Interviewer: How does a nanobody hold a site where hydrophobic side chains lie among strands with polar backbone edges? The target is a DUF6916 domain-containing protein from Gammaproteobacteria.

Target sequence: MQQISQERFTQHQGSQFEVLAAPDYPLQLEAVNSSTPPSPEFEAFSLNFSGPRPHLPQATYVLQHAELGELALFITPVAERGGRIEYESVFVRQRVA

Starting nanobody, numbered sequentially like the target: QVQLVESGGGLVQPGGSLRLSCAASGITDDMFLGGWYRQAPGKQRELVARSISPGRIEYADSVKGRFTISRDNDKSTVYLQMNSLKPEDTAVYYCNIIEVQQRGPGGDDSWGQGTQVTVSS

Predicted structure:
């Protein structure tokens, strides 16, 4: 699997990811948010997703995306608003040289 | 940095069983998914079994009902239990750890060096 940049995620806001363990569950990328990294060699950002009830438990999932390919993300349900579940994937990782 | 050490391979008769282990140092959380692949001589590496979320396993059709993948969360060890072994299961078996995108650079697919399984009478 190839590392996916924050910019590539941002280019695909509004798109859907397939959850391989739950193929009928549409996971939609709503936002990509920058954060302050702990030091200059790190980057920090988060992905916000939404999906229907019932929520996916907090876990790592293999996802499939039409343009980004297959990827694994740790995904946490963080809220329910307007009948939808909101999720977050938090990135604090070393920058690629 | 994840490092992988496979063990448990060997020579076994048809119908026998083996349990492969993959010790994965550097794993302390749920941000990794374990898998097993195999490669027979002259063939490409093929999926045997992999976790795609906790409790959900993708198995190759040729091993369904005979092989089981599992994980010991406390020891960061991934297992492959192989039952009812057949000569066509003969291959080098490789452990694989799928890292989440949040981990950053390092092998996005971490692999062990492999362990030989030979099924013959």
């Amino acid at each position: 699997m190839q590392q996916i940049s924050q910019e590539r995620f941002t280019q695909h806001q509004g798109s859907q990811f397939e959850v391989l363990a739950a193929p009928d569950y549409p996971l939609q990328l709503e936002a990509v948010n920058s954060s302050t990294p702990p030091s200059p060699e790190f980057e920090a950002f988060s992905l916000n997703f939404s999906g229907p009830r019932p929520h996916l438990p907090q876990a790592t999932y293999v996802l499939q995306h039409a343009e980004l390919g297959e990827l694994a993300l740790f995904i946490t349900p963080v809220a329910e608003r307007g009948g939808r579940i909101e999720y977050e994937s938090v990135f604090v990782r070393q920058r690629v040289a | 940095q994840v490092q992988l050490v496979e063990s448990g391979g060997g020579l076994v008769q048809p119908g026998g069983s083996l349990r492969l282990s993959c010790a994965a140092s550097g794993i302390t959380d749920d941000m990794f998914l374990g898998g097993w692949y195999r490669q027979a001589p002259g063939k490409q590496r093929e999926l045997v079994a992999r976790s795609i979320s906790p409790g959900r396993i993708e198995y190759a059709d040729s091993v369904k009902g005979r092989f089981t993948i599992s994980r010991d969360n406390d020891k960061s060890t991934v297992y492959l239990q192989m039952n009812s072994l057949k000569p066509e299961d003969t291959a080098v078996y490789y452990c694989n750890i799928i890292e989440v995108q949040q981990r950053g650079p390092g092998g996005d697919d971490s692999w062990g060096q492999g362990t030989q399984v030979t099924v013959s009478s």

Designer: It has to cover the greasy surface while giving buried polar groups hydrogen-bond partners. All structures and binding effects here come from computation, not laboratory measurement.

Interviewer: Do the replacements L33S, E99F and D108V make a better or a worse binder?

Designer: A far worse one, by prediction. No reliable pose emerges. The binder's Leu33 rests on target Thr60, and serine may be too small for that, but the changes at marginal Glu99 and Asp108 could also matter.

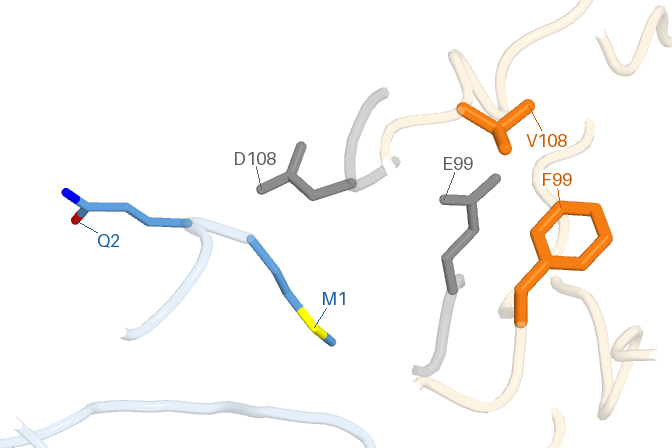
D108V and E99F overlaid on the parent's pose near target Met1 and Gln2, with old side chains gray, new ones orange and target residues blue. Here and below, any dashes link polar atoms that lie close in one sampled model; the text follows the consensus of the predictions, so the two can differ.

Interviewer: Any binding benefit from Q102N?

Designer: None, it's a predicted liability. The shorter amide in CDR3 keeps its hydrogen bond to the target's Phe74 backbone and adds one to Val90, but leaves Leu73. Binder Arg103 also takes over from Met31 against Phe74. The lost packing may outweigh the new bond.

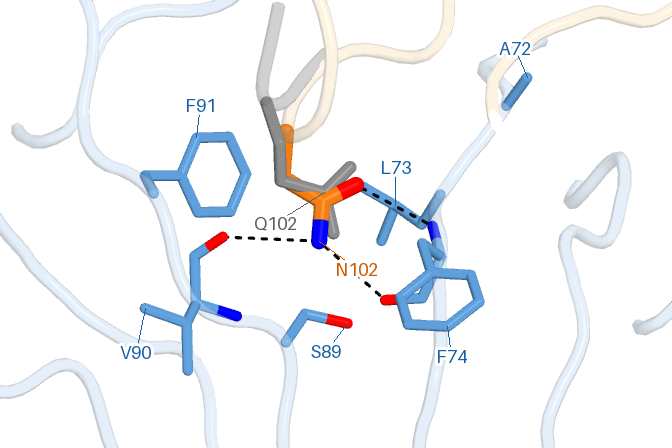
Q102N beside target Leu73, Phe74, Val90 and Phe91.

Interviewer: Could Q101L cost the binder some grip?

Designer: Yes, the modelled grip loosens. The binder's Gln101 lies among target Ile4, Leu71, Leu73 and Phe91, hydrogen-bonding to the backbone of Gln2 and Ile4. Leucine keeps the packing and reaches Phe9, but apparently that doesn't repay the loss of those bonds.

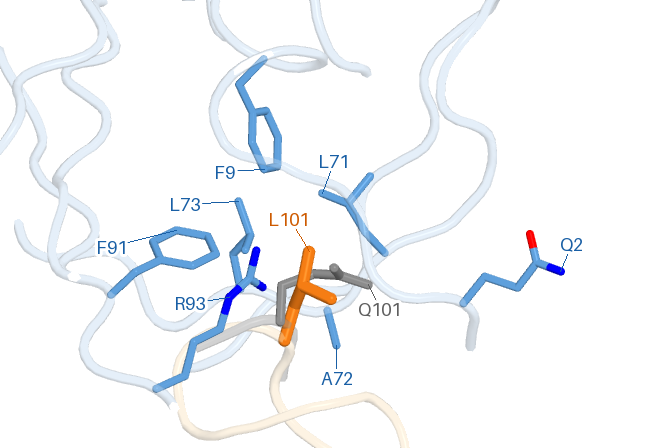
Q101L among target Phe9, Leu71, Leu73 and Phe91.

Interviewer: Better or worse with I52E, I98K and G104L?

Designer: Worse, the prediction says. In CDR2, Ile52 covers the target's Leu20, Ala21 and Val62. Charged glutamate, a poor match for that greasy patch, retains only the backbone bond to Val62. Binder residue 98 also shifts from target Met1 to Ala72, and Leu104 stays peripheral, so the blame may be shared.

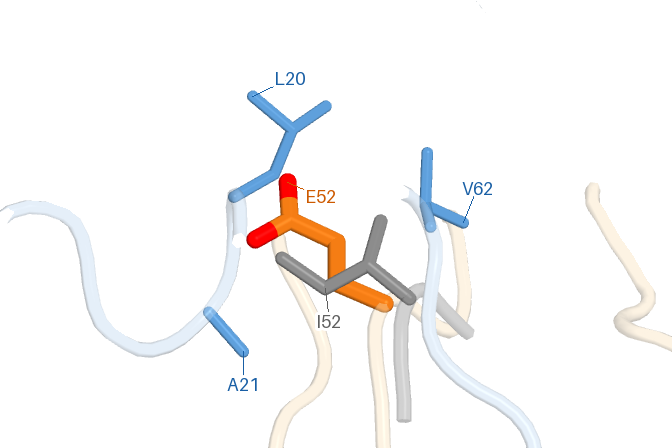
I52E facing target Leu20, Ala21 and Val62.

Interviewer: Is anything gained from I52M, R103K and G104Y?

Designer: No, they're a large predicted liability, leaving no dependable pose. The binder's Arg103 and Gly104 only graze the target, so I suspect flexible methionine fits less well than branched Ile52, though it isn't tested alone.

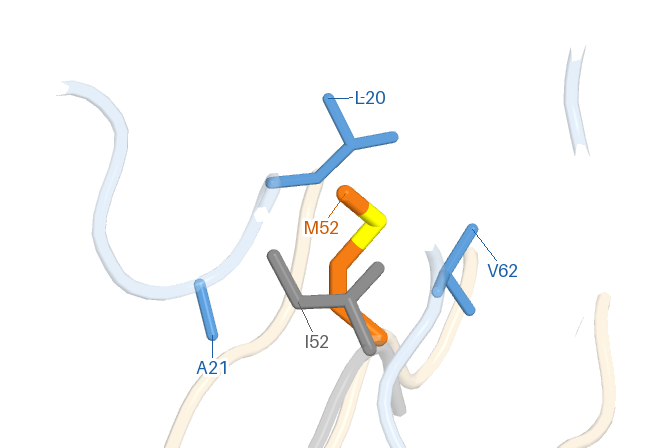
I52M with target Leu20, Ala21 and Val62.

Interviewer: Could F32Q, G104N and D109E weaken the hold?

Designer: Yes, the computed hold weakens. The binder's Asn104 gains contact with target Arg93 and Gln94, but Gln32 only brushes Thr60, and Glu109 loses aspartate's bond to the Met1 backbone. Binder Met31, Leu33 and Val100 shed packing too, perhaps trading central contacts for peripheral ones.

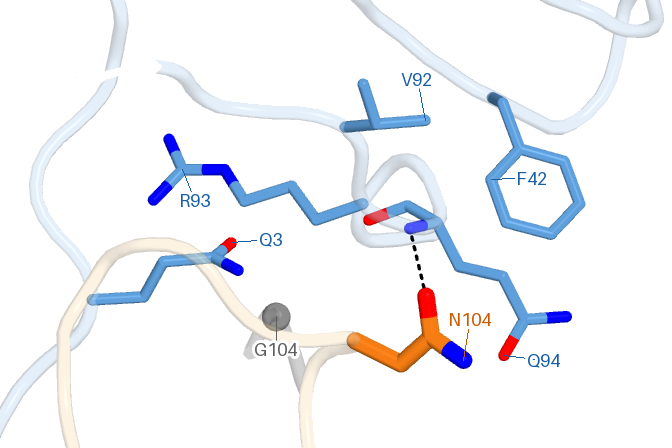
G104N near target Arg93 and Gln94.

Interviewer: How does the Q101F candidate compare with the parent?

Designer: It's predicted to be far worse, with no credible pose. Phenylalanine cannot make glutamine's side-chain hydrogen bonds, and its rigid ring is probably too bulky for the pocket by target Leu73.

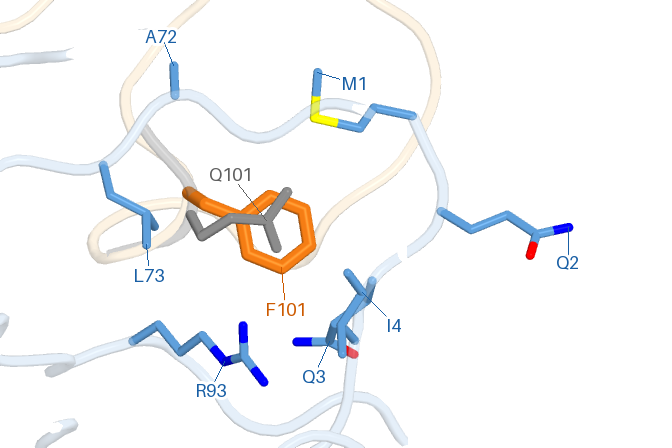
Q101F near target Ile4, Ala72 and Leu73.

Interviewer: Any benefit from F32I, S53D and Q101S?

Designer: None, the predicted loss is large and the pose uncertain. The binder's Phe32 has no steady contact to lose. Serine would probably underfill the pocket at 101, while Asp53 would bring charge against target Tyr61.

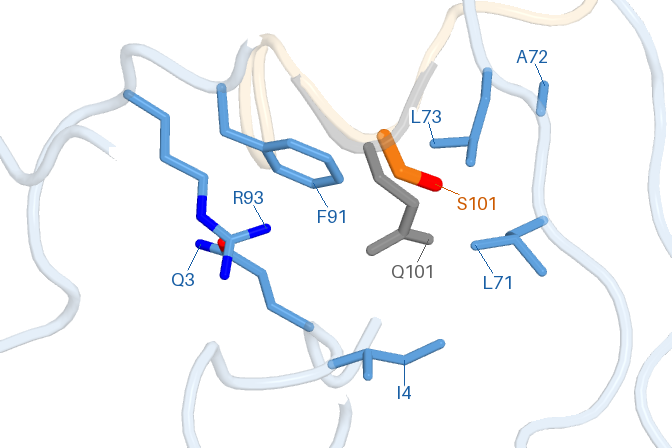
Q101S among target Ile4, Leu71, Leu73 and Phe91.

Interviewer: Could D30M, I52Y and S53L loosen the grip?

Designer: Yes, greatly, in the prediction. No pose is convincing. The parent's Asp30 backbone bonds to target Thr60, and its Ile52 and Ser53 lie against Val62 and Tyr61. Enlarging both CDR2 residues may crowd that strand.

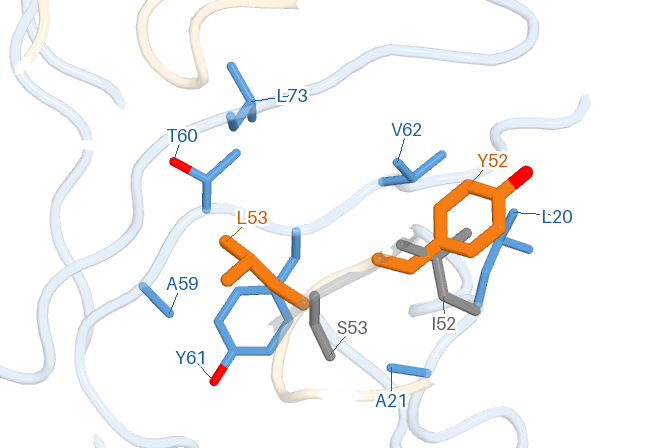
I52Y and S53L overlaid on the parent's pose by target Leu20, Tyr61 and Val62.

Interviewer: Is D30Y alone better or worse?

Designer: Worse, as modelled. This CDR1 position loses its backbone bond to target Thr60, and binder Met31 and Val100 come off Phe74 and Leu73. Tyrosine has the same backbone atoms, so I infer that the loop shifts.

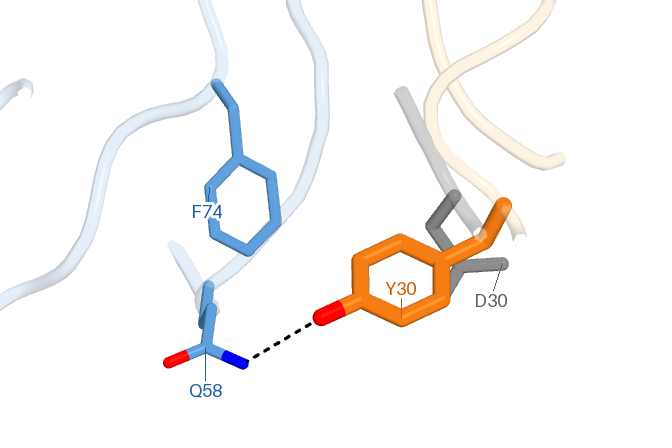
D30Y near target Gln58 and Phe74.

Interviewer: Do R50K, I98F and Q102L bring any benefit?

Designer: No, a heavy predicted penalty, without a trustworthy pose. Lysine may not reproduce the salt bridge from binder Arg50 to target Glu70, leucine lacks the amide that bonds to Phe74's backbone, and phenylalanine adds bulk by Met1. Their effects can't be separated.

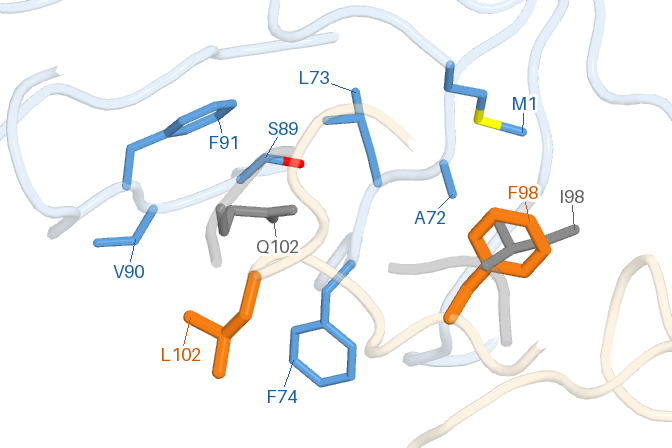
Q102L and I98F overlaid on the parent's pose near target Met1, Phe74 and Phe91.

Interviewer: Could S51F, I52Y and P105W cost some grip?

Designer: Yes, the expected grip is far looser. The binder's Tyr52 keeps target Leu20 and Val62 but loses Ala21, and Met31 leaves Phe74. Neither Phe51 nor Trp105 finds substantial contact. Those modest changes don't fully explain the drop.

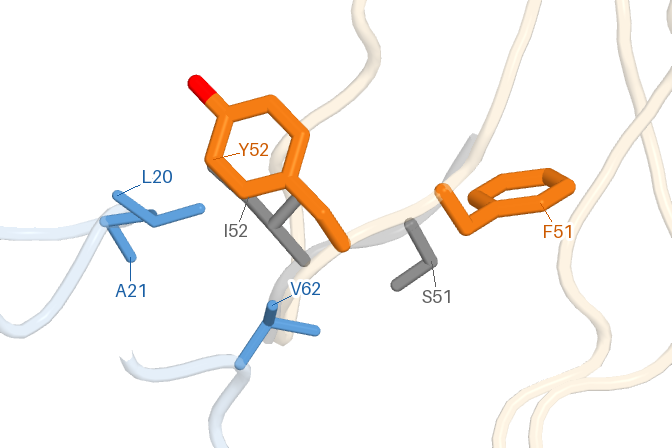
I52Y and S51F beside target Leu20, Ala21 and Val62.

Interviewer: Better or worse with R50Y, Q101F and Q102W?

Designer: Far worse by prediction, with no settled pose. Tyrosine cannot form the salt bridge to target Glu70, and rings replace both hydrogen-bonding CDR3 amides. Q101F is already damaging by itself.

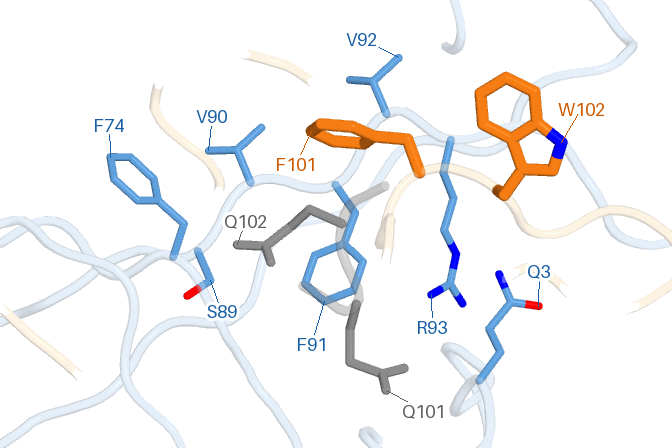
Q101F and Q102W overlaid on the parent's pose near target Phe74, Phe91 and Arg93.

Interviewer: Any benefit from I52E, S53D and R56S?

Designer: None, they're a severe computed liability, and the pose is unresolved. Neighbouring carboxylates would face the target's uncharged Leu20, Tyr61 and Val62, while serine probably falls short of Ala21, which binder Arg56 contacts.

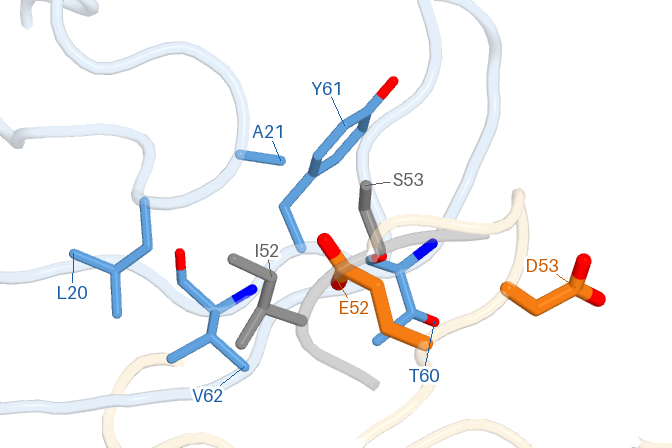
I52E and S53D overlaid on the parent's pose by target Leu20, Tyr61 and Val62.

Interviewer: Could M31Q, V100P and Q101I weaken the grip?

Designer: No, the predicted grip tightens, and this candidate becomes the parent. The binder's Gln31 stays on target Phe74 and adds a backbone bond to Thr60. Pro100 exchanges Ala72 for Phe74 and may stiffen CDR3. Ile101 gives up Gln2 and Ile4 but reaches Phe9. Leucine reaches Phe9 too, without benefit, so isoleucine's shape or the accompanying replacements may make the difference.

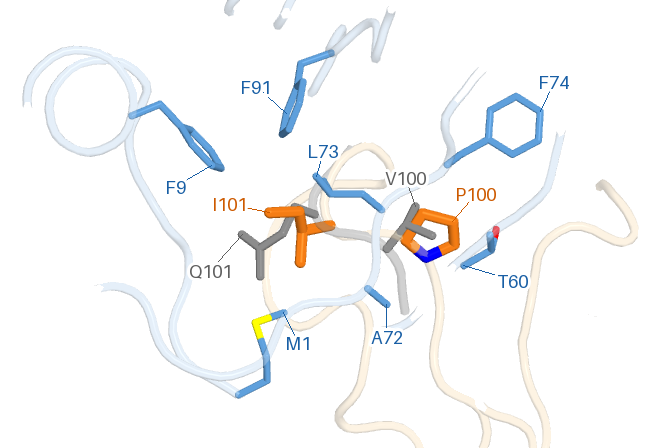
Q101I and V100P against target Phe9, Thr60, Leu73, Phe74 and Phe91.

Interviewer: Does S53G make that parent better or worse?

Designer: Better, as predicted, and it carries forward. The binder's Ser53 lies against target Tyr61. Glycine only skims it, and neighbouring Pro54 takes up that contact. Removing the side chain plausibly lets CDR2 settle against the ring.

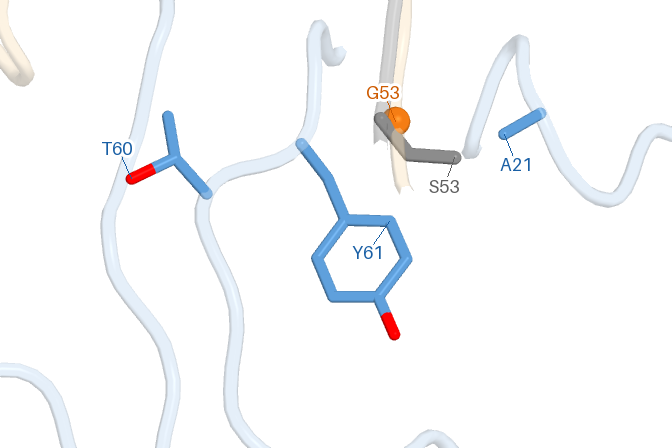
S53G near target Ala21, Thr60 and Tyr61.

Interviewer: Any benefit from S51V, Q102N and D108G?

Designer: Yes, a predicted benefit, giving a new parent. The binder's Asn102 bonds to the backbones of target Phe74 and Val90, this time keeping Leu73, and Arg103 joins in on Phe74. Binder Arg56 and Ile101 lose hydrogen bonds to Ala21 and Arg93, while Val51 and Gly108 remain marginal. Q102N alone hurts the starting design, so either the altered loop suits it or its companions supply the gain.

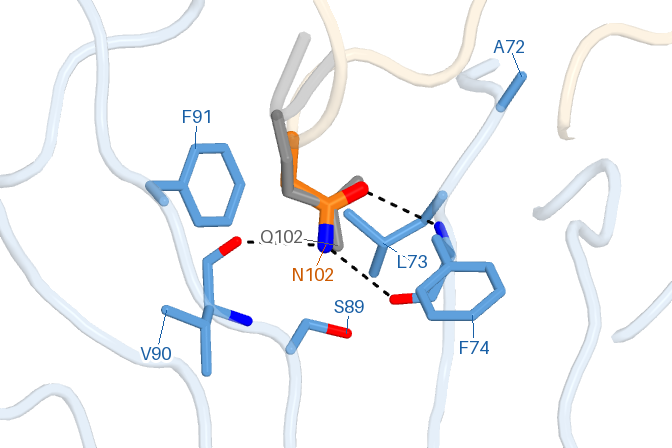
Q102N with target Leu73, Phe74, Val90 and Phe91.

Interviewer: Could P54K, N102V and D109K cost some grip?

Designer: Yes, a great deal in the prediction. The binder's Val102 touches target Val90 and Phe91 but loses Leu73, Phe74 and asparagine's hydrogen bonds. Lys109 leaves Met1. Lys54 keeps proline's contacts and adds target Pro57, though it may make CDR2 floppier.

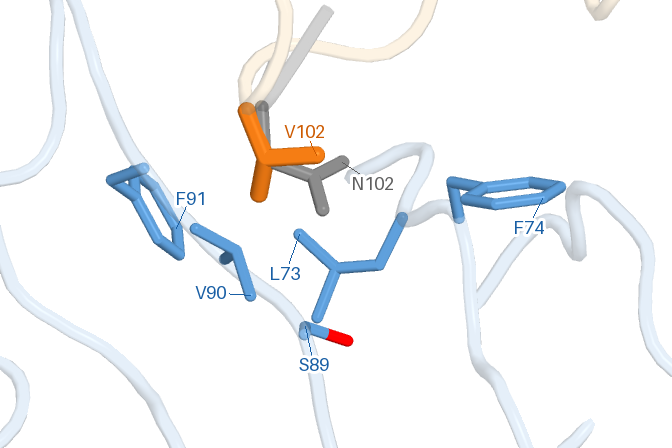
N102V beside target Phe74, Val90 and Phe91.

Interviewer: Is G53E better or worse?

Designer: Far worse, as computed. Glutamate presses against target Ala21 and Tyr61, while binder Pro54 loses Tyr61. A long, charged side chain here seems to hold the loop away.

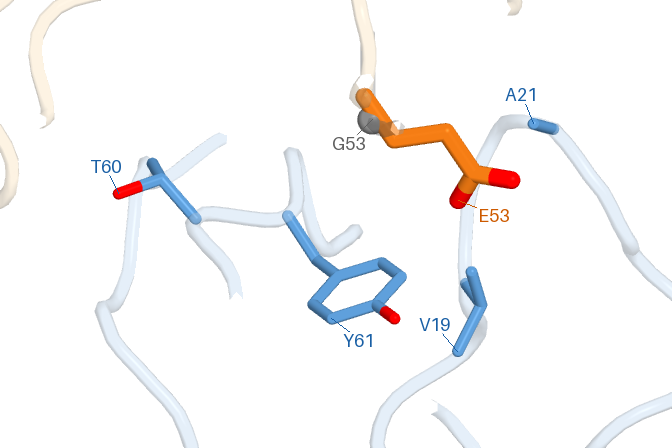
G53E beside target Ala21 and Tyr61.

Interviewer: Which design comes out best overall?

Designer: The one carrying M31Q, S51V, S53G, V100P, Q101I, Q102N and D108G. It is predicted to bind far better than the start, with a confidently modelled interface.

Its sequence: QVQLVESGGGLVQPGGSLRLSCAASGITDDQFLGGWYRQAPGKQRELVARVIGPGRIEYADSVKGRFTISRDNDKSTVYLQMNSLKPEDTAVYYCNIIEPINRGPGGGDSWGQGTQVTVSS

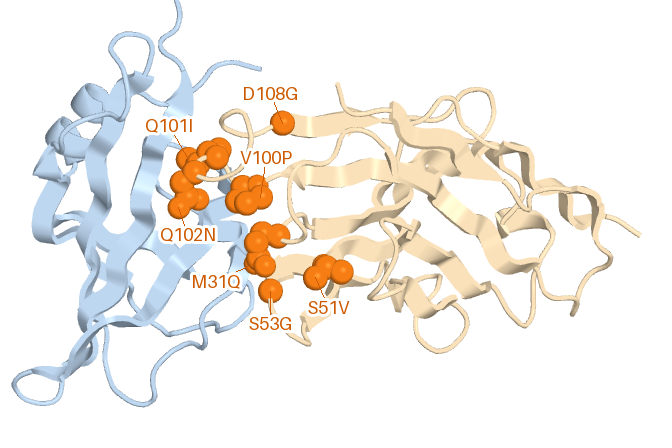
The final complex, with target pale blue, binder pale orange and side chains that differ from the start as orange spheres.

Interviewer: So what does this target want from a binder?

Designer: The predictions favor compact packing beside backbone hydrogen bonds. In CDR3, that means Pro100 over target Thr60, Leu73 and Phe74, Ile101 in the pocket of Phe9, Leu71, Leu73 and Phe91, and an amide at 102 for the Phe74 backbone. These are supported as a combination.

In CDR2, they favor Arg50 opposite target Glu70, Ile52 on Leu20, Ala21 and Val62, and Gly53 leaving room for Pro54 against Tyr61. In CDR1, Gln31 and Leu33 hold target Thr60, and aspartate is preferred to tyrosine at binder position 30.

They disfavor phenylalanine at binder position 101 and glutamate at 53. With less certainty, since the replacements come in groups, they also argue against charge or rings at 52 and against removing the amide at 102.